The target is a cupin domain-containing protein from Natrinema.

Target sequence: MAPEHDGLAAEHFQLSGGTDLTPLLEGLHEDACQCPHWGYVIAGEITVQYSDGSREVDEAGDLLYWPPGHTLWVDDDAEFVLFSPHEDHTAVFDHVAAKTDE

Starting minibinder sequence: SPYRKISVEEFKKMVNFDLKITTEEDMMEELKEILKKIKEKTSSKEEIFSEFFMYFVAILDNLKENTGEEIDIKEELEEASEILSEVLSNS

Modelled complex:
Amino acid sequence: MAPEHDGLAAEHFQLSGGTDLTPLLEGLHEDACQCPHWGYVIAGEITVQYSDGSREVDEAGDLLYWPPGHTLWVDDDAEFVLFSPHEDHTAVFDHVAAKTDE
Amino acid sequence: SPYRKISVEEFKKMVNFDLKITTEEDMMEELKEILKKIKEKTSSKEEIFSEFFMYFVAILDNLKENTGEEIDIKEELEEASEILSEVLSNS
């Protein structure tokens, strides 16, 4: 976890196919991640659902920006990195961790 | 501006990317120069983060292509974000 108060958080994710973050985001505003992310997809595909109902598929080689109000899942294994404001990231990460412990 | 989905290759074409990066040291030095140029164009934090991140990925891709080696993306991203934080702190 990146420590800086006004700094940036960087995360490297490897998600197994069938992973859906949606239930882990329940309880946040709109039951969605409110942290903006800049990202890069290394391998696989990510399906992103936005709170306005729109949906996209991001695939290997894509540079992306996810505004607040999103969730995601992967049908097959995917690898990606996210770059985020540290404070916003920490809030979402702590929420997800608490949900995982339920 | 909605979130943009652009491939690394499309980004490289858009900015006329012509760098040949062969070491991590050269990559970090180039990122520092790029950040200075971005800050000359805009004061928007989101625009700076966006453009810097796109260049970071393009340069990392270039380094991987030129060396043929696997690179620890998380370690490199953490180092790059230190550069971004340090330069943004200096007015």

Every structure and effect described here is a prediction, and none rests on a binding measurement.

The variant K74Q+L77F ranks far worse than the starting design, which serves as the reference until something outranks it. In the reference, binder Lys74 forms a salt bridge with target Glu11 and touches target His12, while binder Leu77 rests on target Ala10 and Phe83. Glutamine gives up the charge and phenylalanine adds a rigid ring. The variant has no reliable modelled binding mode, so neither change can be singled out.

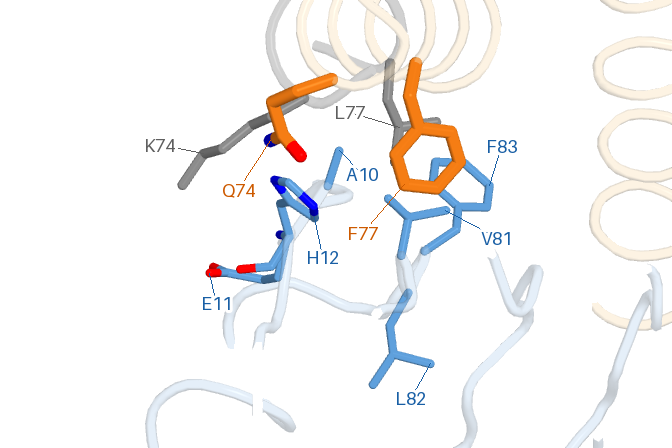
L77F and K74Q near target Ala10, Glu11, His12 and Phe83, with old side chains gray, new ones orange and target residues blue. Only one of the repeated predictions is pictured each time, with dashes for its possible hydrogen bonds; the text counts only contacts that most of the models share.

I6D+E46K+F49Y is predicted to destabilize the complex severely. Binder Ile6 normally covers target Leu63 from a short strand, and binder Glu46 and Phe49 lean on target Trp38. The replacements put a charge beside a leucine, reverse another charge and add a hydroxyl to a packed ring. Any of these could be costly, and no dependable placement emerges to tell them apart.

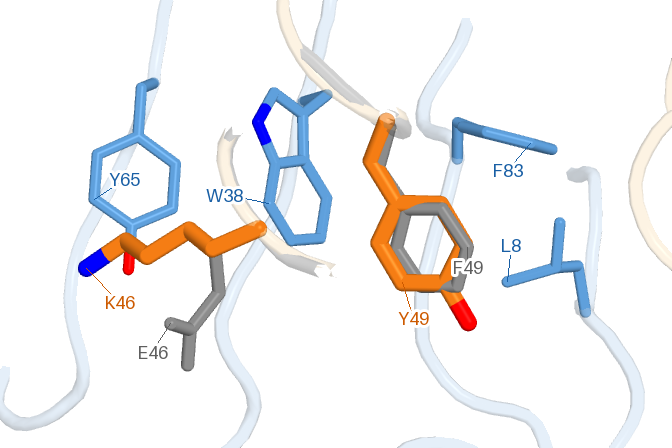
F49Y and E46K overlaid on the reference pose, near target Leu8, Trp38 and Tyr65.

For V57A+L77H, the predicted effect is strongly negative, and the binder's position is again uncertain. Binder Val57 had packed against target Tyr40 and Leu63, which alanine may be too short to reach. Histidine brings a polar ring to the spot where binder Leu77 met the nonpolar Ala10 and Phe83 of the target.

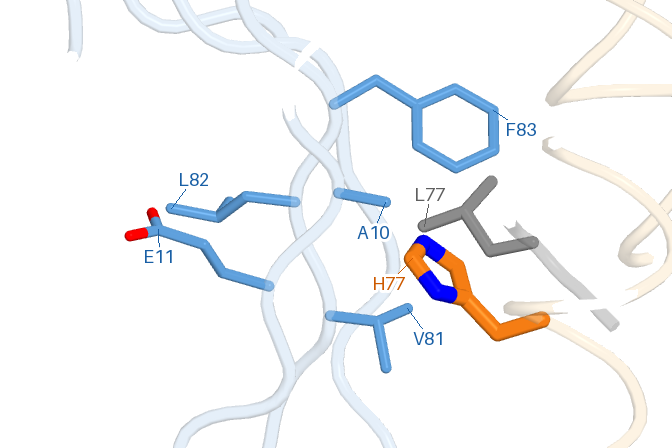
L77H beside target Ala10, Val81 and Phe83.

F49I+I73V+S85T ranks better. Binder Ile49 keeps the contact with target Trp38 but gives up target Leu8, and binder Val73 keeps target Val81 but gives up target Ile42. The visible gain is in the binder's fourth helix: Ser85 only grazed the target, whereas Thr85 packs against target Gly7 and hydrogen-bonds to the backbone of target Leu8. Threonine's pairing of a methyl and a hydroxyl plausibly suits this site, although its contribution is not isolated. All three replacements enter the reference.

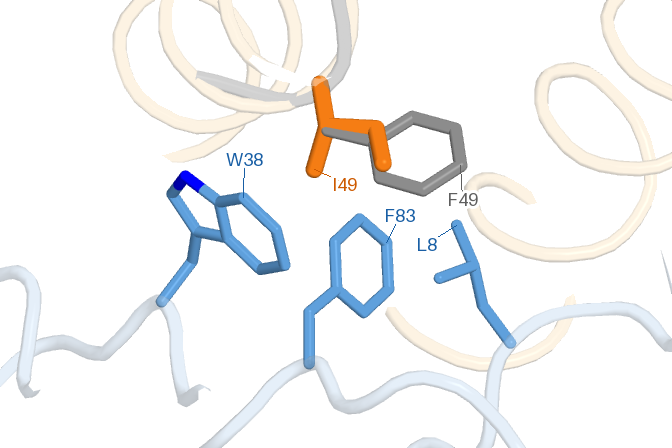
F49I among target Leu8, Trp38 and Phe83.

F53M+L88V+S91M is predicted to diminish binding sharply. From the binder's third helix, Phe53 spans target Trp38, Gly39, Tyr40, Leu63 and Phe83. Methionine loses Tyr40 and Leu63 from that set. Binder positions 88 and 91 make no lasting target contact before or after, so the missing ring is the likeliest cause. Its broad face probably fills the space over the target glycine better than a flexible chain can.

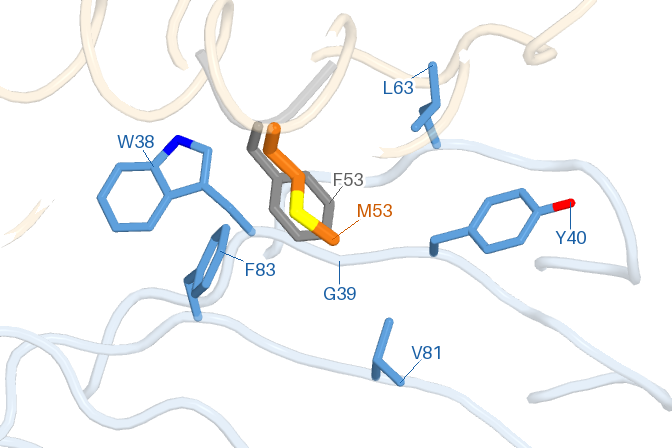
F53M amid target Trp38, Gly39, Tyr40, Leu63 and Phe83.

With I49V+F53Y+V57N+A80T, the design ranks far worse and cannot be placed with confidence. Valine shortens the binder side chain facing target Trp38, and threonine enlarges one that only skimmed target Phe83. Tyrosine and asparagine both bring polar groups to the patch around target Tyr40 and Leu63, where burial without a hydrogen-bond partner would be expensive.

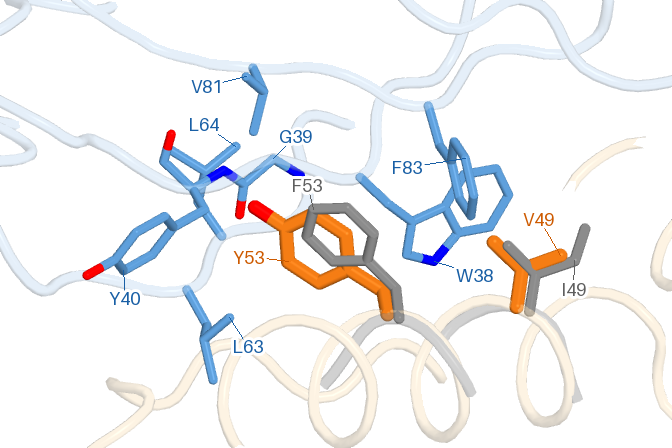
F53Y and I49V superimposed on the reference pose, with target Trp38, Tyr40, Leu63 and Phe83.

The predicted effect of E46D+K74S is positive. Binder Glu46 hardly reaches target Trp38 in the current reference, while the shorter Asp46 packs against it. Binder Lys74, by now lacking its salt bridge, simply lies against target His12, and Ser74 makes a hydrogen bond to that residue instead. Binder Leu77 also picks up target Glu11. Short polar side chains may make these contacts with less loss of flexibility. Both replacements are carried forward.

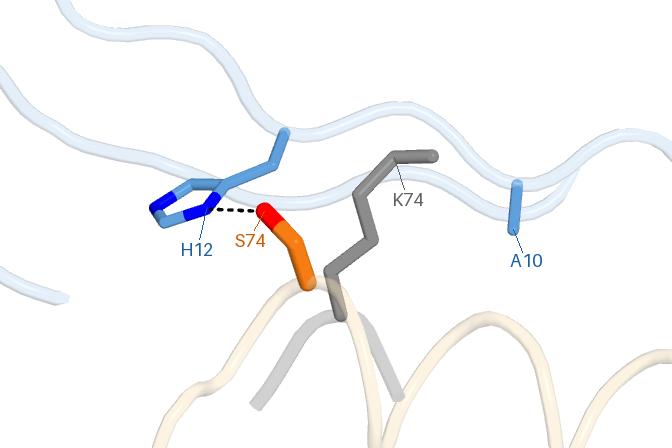
K74S next to target Ala10 and His12.

D46Q+F52Y+F53Y+M54L is predicted to destabilize the complex greatly, leaving no trustworthy arrangement to inspect. In the reference, binder Asp46 touches target Trp38, binder Phe52 touches target Phe83, and binder Met54 touches target Leu63. The new tyrosines add hydroxyls to rings that lie on a largely nonpolar surface. F53Y has now appeared in separate heavy losses, though always with other changes.

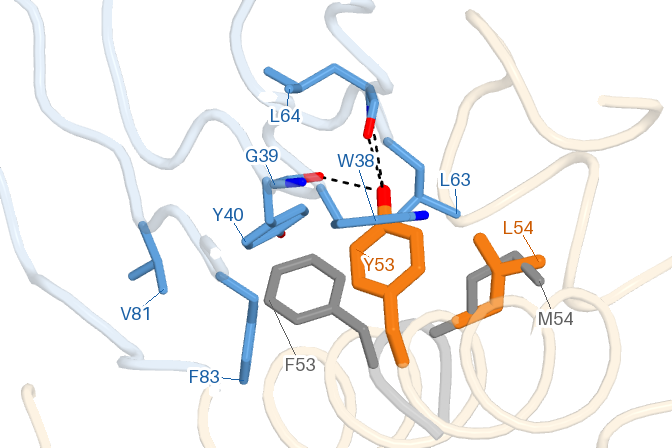
F53Y and M54L near target Trp38, Tyr40, Leu63 and Phe83.

F53N+M54L also ranks far worse, with no well-defined complex. Leucine keeps binder position 54 hydrophobic, though it branches where methionine does not. Asparagine is the more drastic change, since a small amide can hardly cover the surface from target Trp38 to Phe83 as binder Phe53 did.

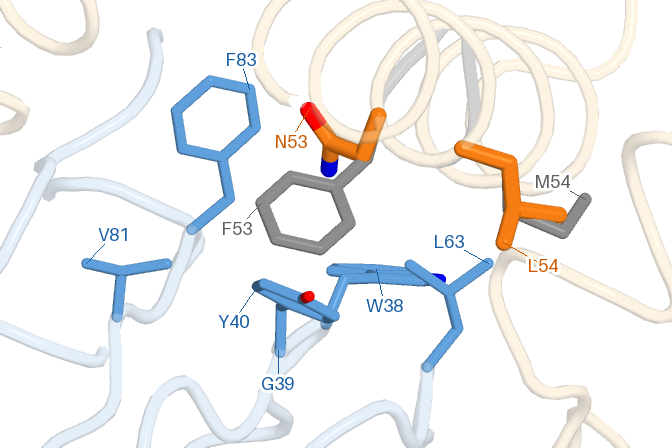
F53N and M54L laid over the reference pose, beside target Trp38, Gly39, Tyr40 and Leu63.

V8I+F53R+L77Y+A80H has a strongly negative predicted effect. Isoleucine is a mild change to binder Val8, which lay against target Tyr40 and Leu63. Arginine, however, puts a charge at the hydrophobic centre of the interface, while tyrosine and histidine add rings near target Phe83. Buried charge and crowding are both plausible causes, but the model offers no reliable geometry to check.

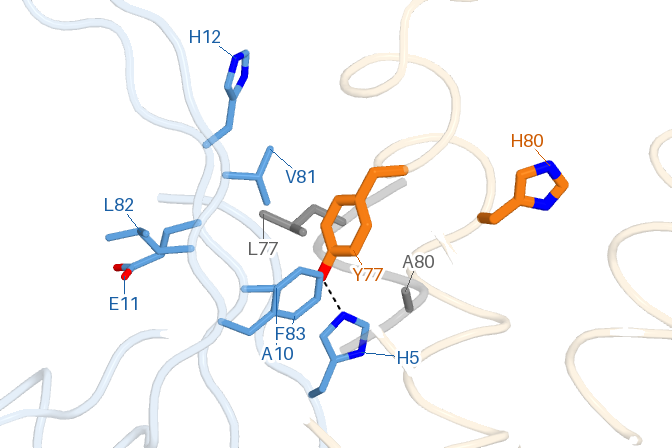
L77Y and A80H near target Ala10, Glu11, Val81 and Phe83.

R4W+I6D+S74G+S81A ranks worse. Binder Trp4 trades the arginine's contact with target Pro67 for packing along target Leu63, Leu64 and Tyr65, and keeps the backbone hydrogen bond to Tyr65. Binder Asp6 still pairs with the backbone of target Leu63 but no longer covers its side chain. Binder Gly74 cannot make the serine's bond to target His12, while binder Ala81 still touches target Phe83. The losses appear to outweigh whatever tryptophan adds.

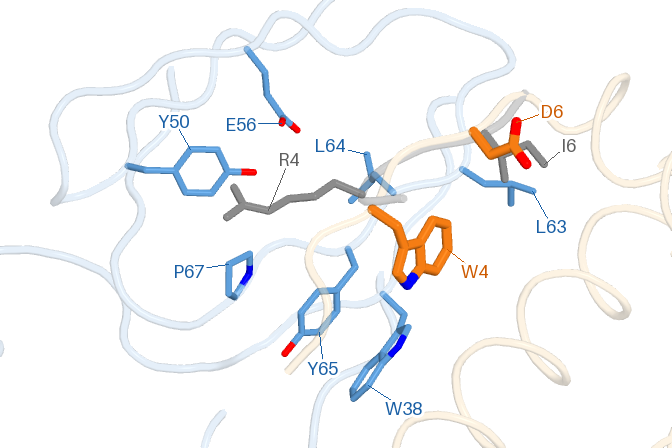
R4W and I6D alongside target Leu63, Leu64, Tyr65 and Pro67.

I6R+D46L is predicted to diminish binding greatly. Binder Leu46 retains target Trp38 and adds target Tyr65, and the binder's N-terminal residues gain contacts too. Yet binder Arg6, like aspartate before it, preserves only the backbone bond to target Leu63, and binder Leu77 loses target Glu11. Extra contacts do not ensure a better rank, and the lost isoleucine packing may matter more.

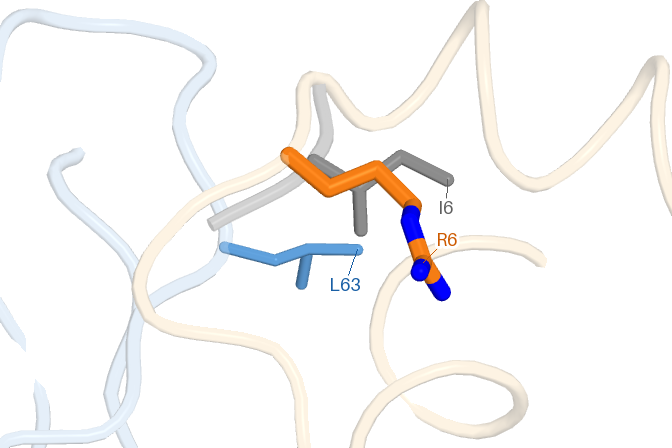
I6R next to target Leu63.

The predicted effect of I6M+S74K+E78Q+S81A is negative. Even the hydrophobic methionine fails to reproduce the packing of binder Ile6 on target Leu63, suggesting that a branched shape counts on this strand. Binder Lys74 touches target His12 without the serine's hydrogen bond. Little changes at binder position 78, which brushes target Ala10, or at 81, which stays on target Phe83.

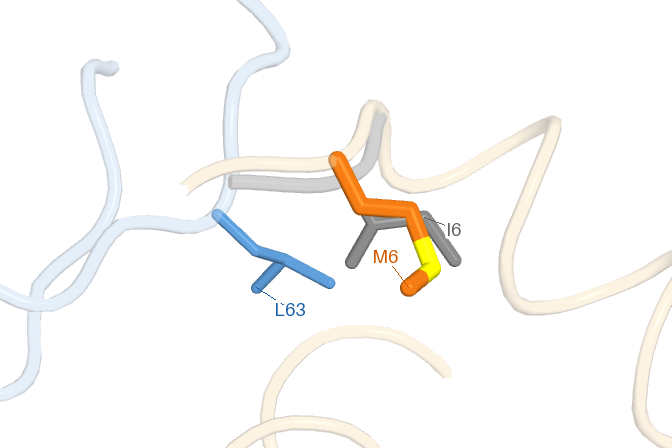
I6M next to target Leu63.

V8L+K45R+M54A+S81A is predicted to boost binding. Binder Leu8 keeps its contact with target Tyr40 and its backbone bond to target Gly61, but leaves target Leu63. Binder Ala54 still reaches Leu63, and binder Ala81 still meets target Phe83. Binder Arg45 only skims target Asp6 and Gly7, while binder Arg4 gains target Tyr50. These small shifts do not clearly explain the gain, though alanine's preference for helices may contribute. The variant becomes the reference, with all four replacements.

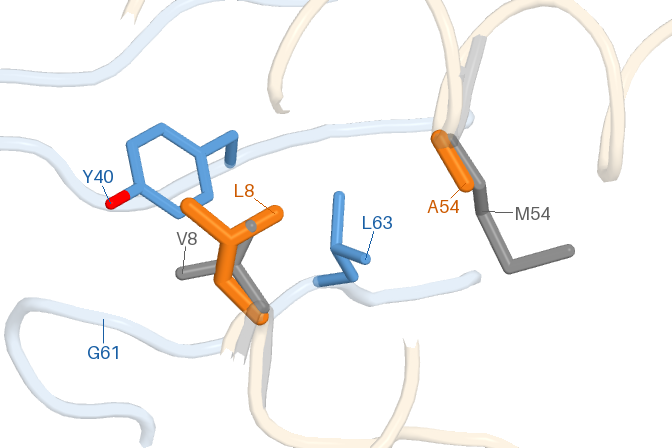
V8L and M54A beside target Tyr40, Gly61 and Leu63.

R4W+K5R+F53N+L84M ranks far worse and yields no credible binding mode. Binder Lys5 had formed salt bridges with target Asp58 and Asp62, a role arginine could in principle fill. Binder Arg4 had lain on target Tyr50 and Pro67, and binder Leu84 on target Leu8 and Phe83. Suspicion falls mainly on F53N, because every variant lacking binder Phe53 has fared badly.

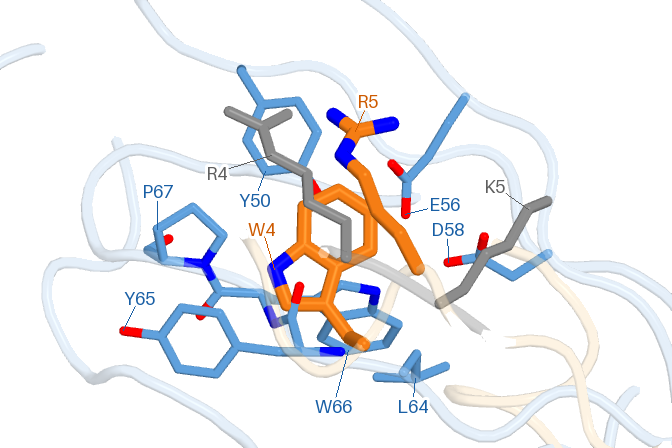
R4W and K5R overlaid on the reference pose, near target Tyr50, Asp58, Tyr65 and Pro67.

I49E+A54L+V73A+L77F is predicted to destabilize the complex substantially. Binder Glu49 still touches target Trp38, but now sets a charge against the ring, and binder Asp46 loses its contact there. Binder Ala73 no longer reaches target His12, as the valine did in the reference. Binder Phe77 keeps target Ala10, Val81 and Phe83 but loses Glu11, and binder Leu54 stays on target Leu63. A new salt bridge from binder Arg4 to target Glu56 and a hydrogen bond from binder Ser50 to target Trp38 apparently cannot compensate.

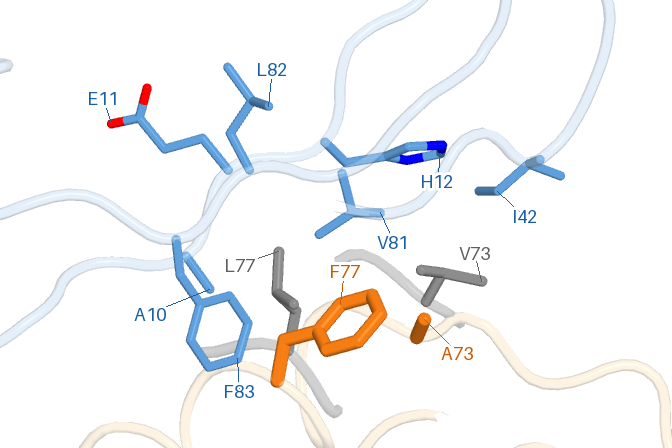
L77F and V73A near target Ala10, His12, Val81 and Phe83.

R4Y+L77A+T85I ranks about level with the reference, which is retained. Binder Tyr4 packs on target Tyr65 but lacks the arginine's backbone bond, and binder Ile85 swaps the hydrogen bond to target Leu8 for packing. Binder Ala77 largely withdraws from the target, while binder Phe53 and Val73 take up contact with target Val81. The bond from binder Ser74 to target His12 disappears. Position 77 thus seems to tolerate a smaller side chain more readily than a ring.

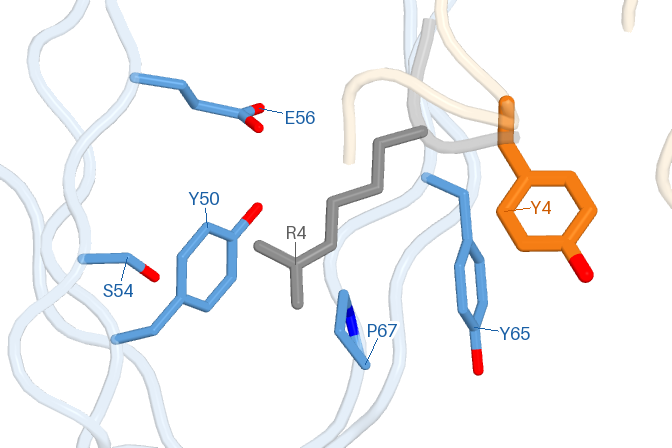
R4Y near target Tyr50, Tyr65 and Pro67.

A54M+S74R+A80S+T85S leaves predicted binding essentially unchanged and is not adopted. Binder Met54 touches target Leu63 as alanine did. Binder Arg74 packs on target His12 and hydrogen-bonds to its backbone, so a long side chain can also serve here. Binder Ser85 keeps the bond to target Leu8 but loses target Gly7, and binder Ser80 remains marginal to target Phe83. Binder Tyr3 takes over target Tyr50 and Pro67 from binder Arg4.

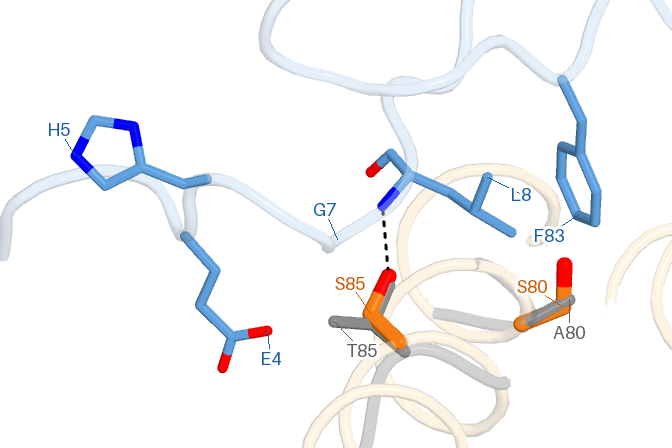
T85S and A80S near target Gly7, Leu8 and Phe83.

The best design overall carries V8L+K45R+E46D+F49I+M54A+I73V+K74S+S81A+S85T. It ranks far better than the start, and its interface is predicted with confidence.

Final minibinder sequence: SPYRKISLEEFKKMVNFDLKITTEEDMMEELKEILKKIKEKTSSRDEIISEFFAYFVAILDNLKENTGEEIDVSEELEEAAEILTEVLSNS

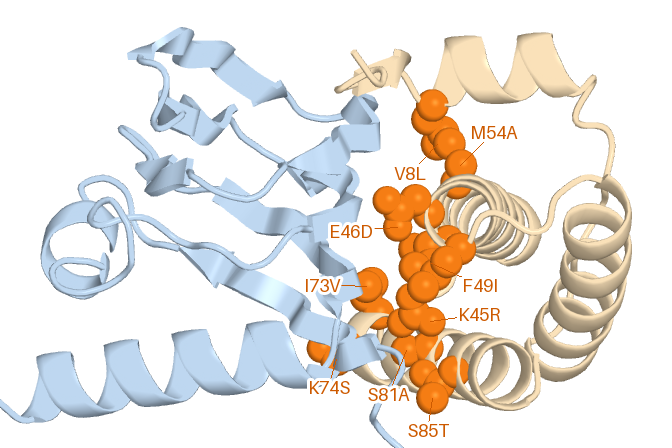
The final complex, with the target pale blue, the binder pale orange and side chains that differ from the start as orange spheres.

The predictions favor a binder that covers the target's hydrophobic sheet at Trp38, Gly39, Tyr40, Leu63 and Phe83. Binder Phe53 is the centrepiece, supported by nonpolar side chains at binder positions 8, 11, 49, 52, 57 and 84, with alanine sufficient at 54 and 81. Binder residues 4 to 6 pair with the target backbone at Leu63 and Tyr65. There, isoleucine is favored at binder position 6, and binder Lys5 complements target Asp58 and Asp62.

The rim appears more forgiving. Binder Asp46 sits against target Trp38, serine or arginine at binder position 74 can hydrogen-bond to target His12, and threonine at binder position 85 offers both packing on target Gly7 and a bond to target Leu8, though serine and isoleucine appear in equally ranked variants. Because replacements always came in groups, these individual preferences are inferences. The predictions argue most consistently against replacing binder Phe53 or Ile6, putting a ring in place of binder Leu77, and bringing charged or polar groups onto the target's central hydrophobic patch.